# Reshaping a nanobody against a Filifactor alocis protein

The target was a DUF3783 domain-containing protein from *Filifactor alocis*, possibly a single domain of it. Its site spanned helices, a short stretch of strand and nearby loops. The binder was a 118-residue nanobody, numbered sequentially rather than by an antibody scheme.

Target sequence: MKKILLNGIDGIREDEIISTLKYFNLDQYASKITSSDLNQKVGYCLGIDGYVKENHNFSQDVSKIEFVFLAGLDRESVMNIINYMREHDIKRPIFSMITPTNIDWILGNLIEDVYEEHLMMTQGGESGK

Starting nanobody: QVQLVESGGGLVQAGGSLRLSCVVSGSISGPNVMGWYRQAPGKQRELVAAISYKGITNYVDSVKGRFTISKDNAKKTVYLQMNSLKPEDTADYFCNLQGQRLGLLDVWGQGTQVTVSS

The two are predicted to dock like this:
Amino acid sequence: MKKILLNGIDGIREDEIISTLKYFNLDQYASKITSSDLNQKVGYCLGIDGYVKENHNFSQDVSKIEFVFLAGLDRESVMNIINYMREHDIKRPIFSMITPTNIDWILGNLIEDVYEEHLMMTQGGESGK
Amino acid sequence: QVQLVESGGGLVQAGGSLRLSCVVSGSISGPNVMGWYRQAPGKQRELVAAISYKGITNYVDSVKGRFTISKDNAKKTVYLQMNSLKPEDTADYFCNLQGQRLGLLDVWGQGTQVTVSS
Repeated sequence: MKKILLNGIDGIREDEIISTLKYFNLDQYASKITSSDLNQKVGYCLGIDGYVKENHNFSQDVSKIEFVFLAGLDRESVMNIINYMREHDIKRPIFSMITPTNIDWILGNLIEDVYEEHLMMTQGGESGK
Repeated sequence: QVQLVESGGGLVQAGGSLRLSCVVSGSISGPNVMGWYRQAPGKQRELVAAISYKGITNYVDSVKGRFTISKDNAKKTVYLQMNSLKPEDTADYFCNLQGQRLGLLDVWGQGTQVTVSS
């Protein structure tokens, strides 16, 4: 099962991201994260069996973080997307993939944690980590 | 080059306790998730416990209430306290360090054997 969750991607950025996914025949799997999704486990947001709706209180504003979460794609497929964007001078959003750990995280907490990881990389210099 | 070295495995009686340690050496860029996985003979490797950069913990249901993951950032070490051990906990236990951004580190240790006798 392939799923691609989009956060903070609107307007022209949405056009660029969706066109990229369409080039790889992946746009049909894409959907935007809703505010209610931010309070659910990743597995629930992906529709994985055994995950039920829960009551959580994620309250941080992540609406401006360009984040793309991928499930059901191998690393090579995701790297092809990233390389396409680099070759076509498309600004890359922050990409993350499903793991045995993050499937159980609250989606909002995951976005925030990945964003903090991104910021620490830019504070560590321009090494292209 | 980041390396993970596990220790603390061994033979223990059912109902006993062990504490696994995983020491991180080398340079780590940015926050990460550290976790313990286990693999019994003929089985797939499975997550046991994980701890995020911010201290958010995850446990597989079969170990909840018995195992505790923790970390010491000053020593660059993650621990797995295993209490009330059962024969079904017998496995090779592997430490993992993983970034959440794509293209970052995904490093595994060589593992430490835990054997729980009945």

All structures and outcomes here were computed, and none was tested experimentally. Each variant was built from, and compared with, the best design so far, called the working design. Substitutions always refer to the nanobody.

## 1. G30T/A50T

Gly30 in CDR1 grazed the target's Met120, and Ala50 in CDR2 packed against its Thr101. With G30T/A50T, the nanobody was predicted to bind less tightly. No reliable pose emerged. Either threonine may have crowded a snug position.

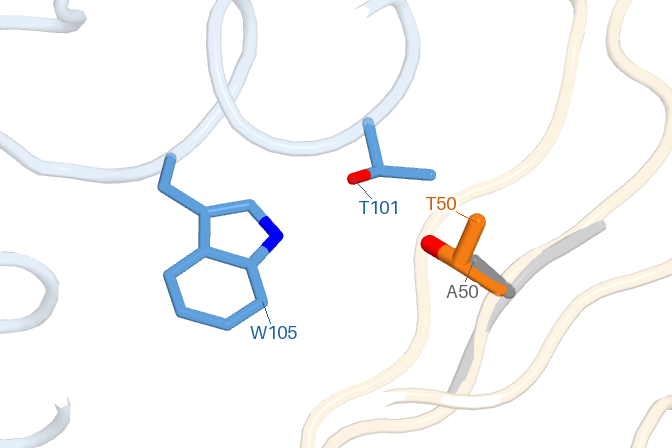
A50T overlaid on the earlier pose near Thr101 and Trp105, with the old side chain gray, the new one orange and target residues blue. Only one of the repeated predictions is pictured each time, with dashes for its possible hydrogen bonds; the discussion ignores those that don't recur across predictions.

## 2. Y53H/L104S

Tyr53 in CDR2 rested on the target's Met120, while Leu104 in CDR3 had no steady partner. Owing to Y53H/L104S, the modelled complex strengthened greatly, and this became the working design.

His53 packed against the target's Asp113, Ser104 hydrogen-bonded to its Glu117, and the nanobody's Lys54 gained a salt bridge to Asp113. Polar side chains probably suited this acidic helix, though the two substitutions could not be credited separately.

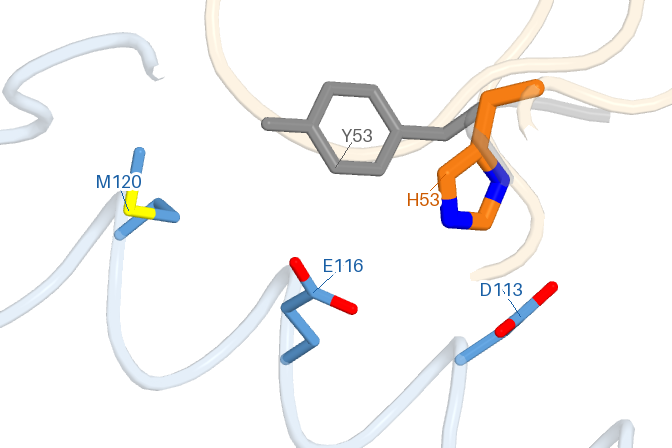
Y53H near the target's Asp113, Glu116 and Met120.

## 3. S29R/S52N/N58R/Q98E

Ser29 in CDR1 had no steady contact. In CDR2, Ser52 packed on the target's Trp105 and Asn58 brushed its Pro100, Thr101 and Asp104; CDR3's Gln98 grazed its Thr99. Predicted binding after these substitutions was better, and all four were kept.

Arg29 formed a salt bridge with the target's Glu126. Arg58 formed another with its Asp104, hydrogen-bonded to the Pro100 backbone and packed on Thr101 and Trp105. Glu98 hydrogen-bonded to the target's Thr101, while Asn52 made only glancing contact. The added charge pairs plausibly helped.

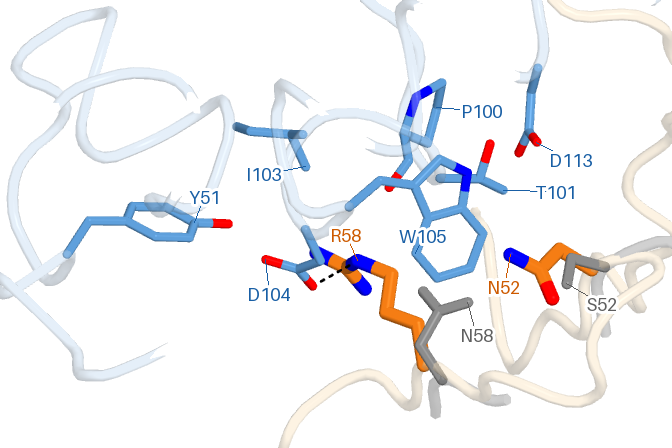
N58R/S52N near the target's Pro100, Asp104 and Trp105.

## 4. R29F/S104K

Arg29 paired with the target's Glu126, and Ser104 with its Glu117. The R29F/S104K variant was predicted to bind far worse and found no convincing pose. Phenylalanine cannot form a salt bridge, and lysine, despite its complementary charge, may have been too long to replace serine.

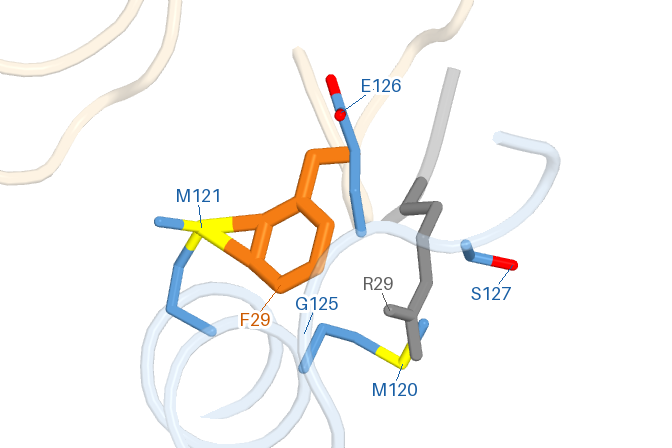
R29F near the target's Met120, Gly125 and Glu126.

## 5. R29S/H53Y/R58N/S104L

Arg29, His53, Arg58 and Ser104 engaged the target's Glu126, Asp113, Asp104 and Glu117, respectively. When all four reverted to their starting identities, computed binding was judged far worse. No dependable pose remained, suggesting that these polar contacts mattered as a group.

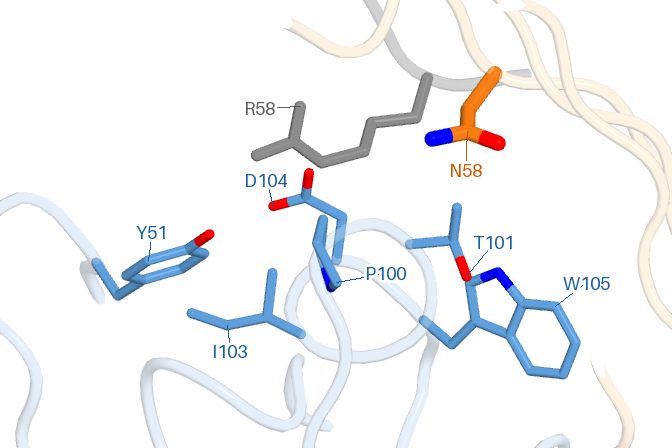
R58N near the target's Pro100, Asp104 and Trp105.

## 6. Q100R/R101N

In CDR3, Gln100 hydrogen-bonded to the target's Ser96, Asn102 and Glu117 and packed on its Leu110. Arg101 lay against the target's Ile94, Val114, Glu117, His118 and Met121. Q100R/R101N sharply reduced predicted target engagement, leaving no credible pose. Arginine may have overfilled position 100, or asparagine fallen short at 101.

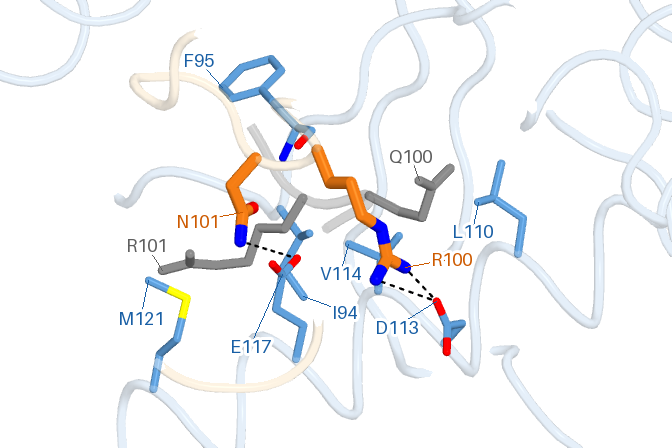
Q100R/R101N near the target's Ile94, Leu110 and Glu117.

## 7. R29Y/H53D

Arg29 bridged to the target's Glu126, and His53 packed and hydrogen-bonded with its Asp113. With R29Y/H53D, the nanobody was expected to bind much less tightly. Tyr29 settled on the target's Gly125 without the salt bridge, and Asp53 had no steady partner, perhaps repelled by Asp113.

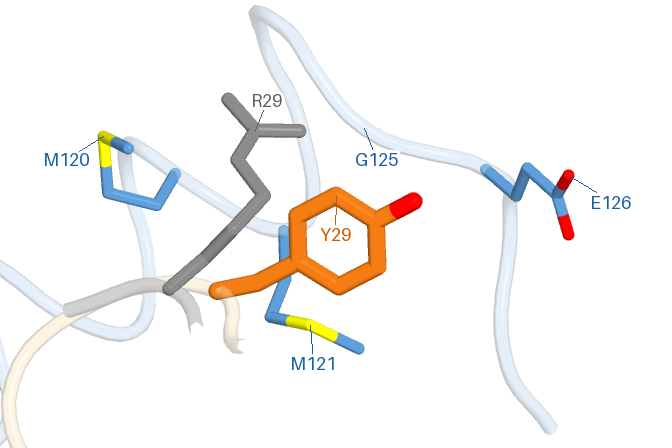
R29Y near the target's Gly125 and Glu126.

## 8. R29F/R58N

These arginines formed salt bridges with the target's Glu126 and Asp104. R29F/R58N weakened the modelled complex greatly. Phe29 found no lasting contact, and Asn58 only skimmed the loop its predecessor had gripped. At least one of the arginines therefore seemed important.

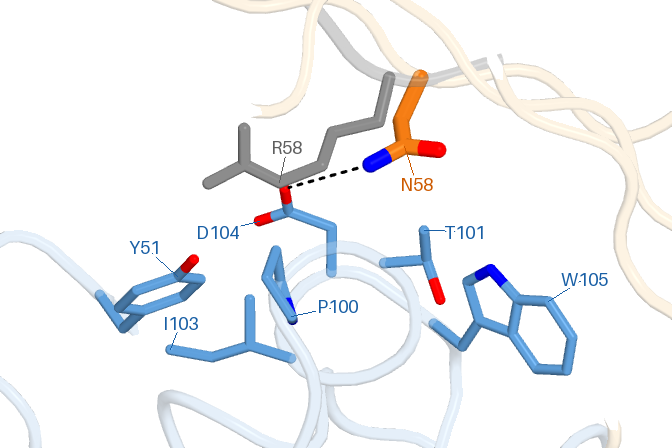
R58N beside the target's Thr101, Asp104 and Trp105.

## 9. R101T/S104L

Arg101 stretched across the target's Ile94, Val114 and His118, and Ser104 hydrogen-bonded to its Glu117. Predicted binding after R101T/S104L was far worse. The new threonine hydrogen-bonded to Glu117 but lost the packing, while Leu104 traded a hydrogen bond for contact with the target's Glu117 and Met121. Either loss could have been responsible.

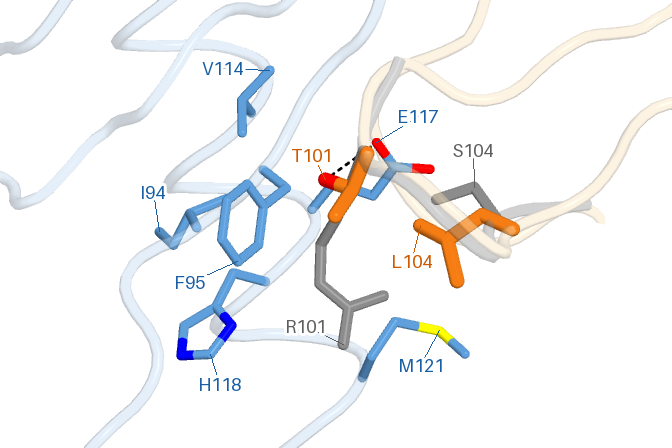
R101T/S104L near the target's Val114, Glu117 and Met121.

## 10. V33L/G99S

Val33 in CDR1 packed on the target's Thr101 and Trp105, and Gly99 in CDR3 lightly touched its Glu117. The V33L/G99S variant was predicted to bind far worse, with no trustworthy pose. Both substitutions added bulk where there may have been little room.

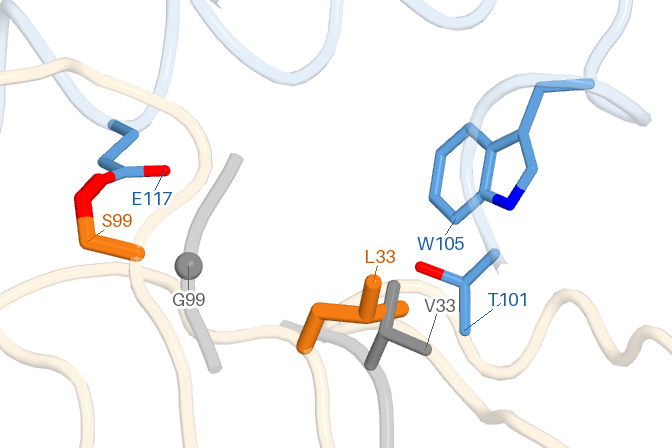
V33L/G99S near the target's Thr101, Trp105 and Glu117.

## 11. G99S/L102F

Gly99 skimmed the target's Glu117. Leu102 packed on its Val78, Phe95 and Met97, sharing a backbone hydrogen bond with Phe95. Computed binding of G99S/L102F was judged worse.

Yet Ser99 hydrogen-bonded to Glu117, and Phe102 kept leucine's contacts while reaching the target's Arg75, Met79 and Ile82. Apart from Arg58 slipping off the target's Thr101, the contacts offered no explanation.

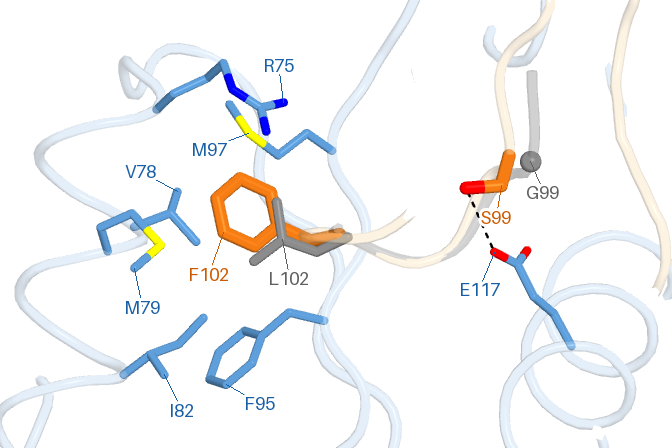
L102F/G99S near the target's Val78, Phe95 and Glu117.

## 12. V33I/R101K

Val33 sat on the target's Thr101 and Trp105, and Arg101 spanned its Ile94, Val114, Glu117, His118 and Met121. V33I/R101K reduced predicted target engagement. Ile33 kept valine's partners, but Lys101 missed Met121, and the nanobody's Arg58 lost hold of the target's Pro100 and Thr101. Even conservative swaps may have shifted the fit.

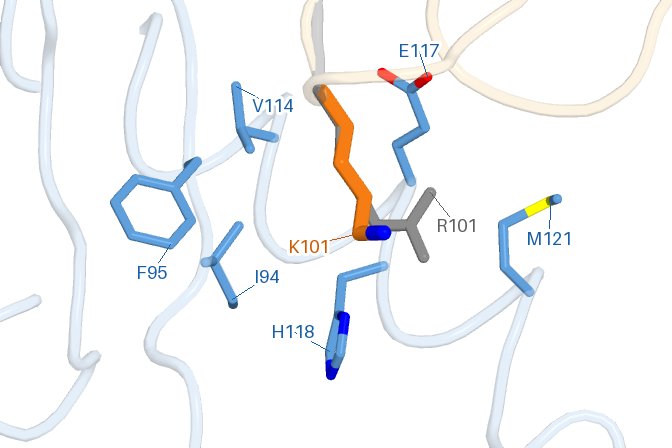
R101K near the target's Ile94, His118 and Met121.

## 13. A50E/Q100N

Ala50 packed on the target's Thr101, while Gln100 reached its Asn102 and Leu110. With A50E/Q100N, the nanobody was predicted to bind far less tightly, and its pose became uncertain. Glutamate may have forced bulk and charge into a tight spot, and asparagine may have lacked glutamine's reach.

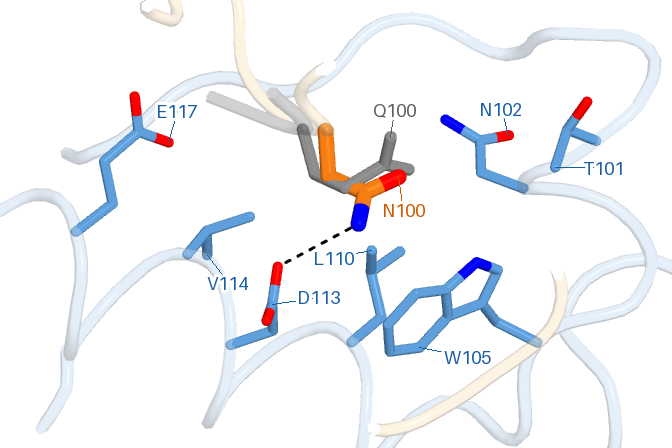
Q100N near the target's Asn102, Leu110 and Glu117.

## 14. R101E/G103F

Arg101 lay along the target's acidic helix and touched its Ile94, while Gly103 in CDR3 had no steady partner. Owing to R101E/G103F, the modelled complex strengthened, and this became the working design.

Phe103 packed on the target's Arg75, Met79 and Ile82. Glu101 kept the packing on Ile94, Val114 and His118 and hydrogen-bonded to His118, although it sat near the like charge of Glu117. Covering a largely hydrophobic patch may have outweighed that repulsion, but neither substitution was tried alone.

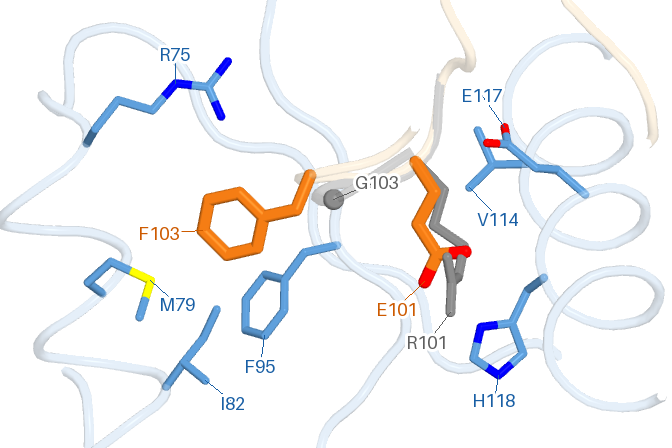
R101E/G103F near the target's Met79, Ile82, Glu117 and His118.

## 15. G30S/S104G

Gly30 grazed the target's Met120, and Ser104 hydrogen-bonded to its Glu117. Predicted binding after G30S/S104G was far worse. Ser30 packed on both target residues, but Gly104 lost the hydrogen bond, and the nanobody's Ala50, Ile56 and Arg58 each lost a packing contact. Losing the hydroxyl at 104, or glycine's flexibility at 30, could have unsettled the interface.

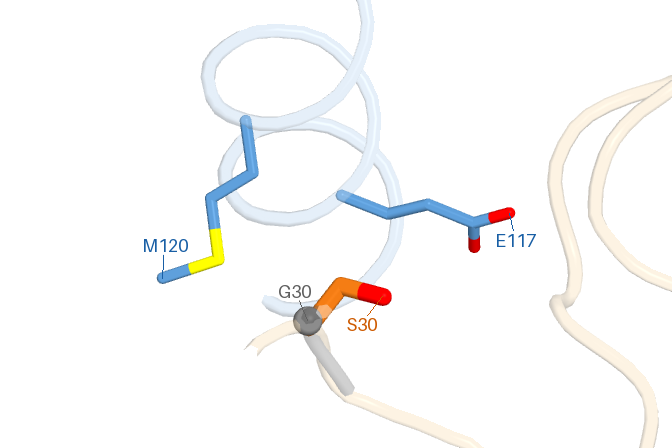
G30S near the target's Glu117 and Met120.

## The final design and what the target favors

Variant 14 was the best overall, carrying S29R/S52N/Y53H/N58R/Q98E/R101E/G103F/L104S. It had a confidently modelled interface and far better predicted binding than the start.

Final nanobody: QVQLVESGGGLVQAGGSLRLSCVVSGSIRGPNVMGWYRQAPGKQRELVAAINHKGITRYVDSVKGRFTISKDNAKKTVYLQMNSLKPEDTADYFCNLEGQELFSLDVWGQGTQVTVSS

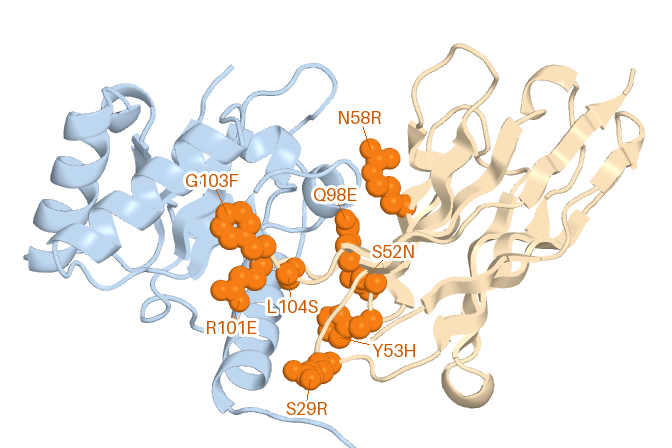
The final complex, with the target pale blue, the nanobody pale orange and side chains that differ from the start as orange spheres.

The predictions favored basic or polar partners for the target's acidic residues: Arg29 for Glu126, Arg58 for Asp104, His53 and Lys54 for Asp113, and a small hydroxyl-bearing Ser104 for Glu117.

In CDR3, they favored Glu98 hydrogen-bonding to the target's Thr101, Gln100 reaching its Leu110, and a side chain at 101 long enough to pack on its Ile94, Val114 and His118, not necessarily a positive one. Hydrophobic Leu102 and Phe103 covered the target's patch around Val78, Met79, Ile82 and Phe95.

The predictions argued against enlarging the nanobody's Gly30, Val33, Ala50 or Gly99, placing an acid at 53, or giving up the arginines at 29 and 58 or the serine at 104. Because every variant combined substitutions, these remain inferences about individual positions.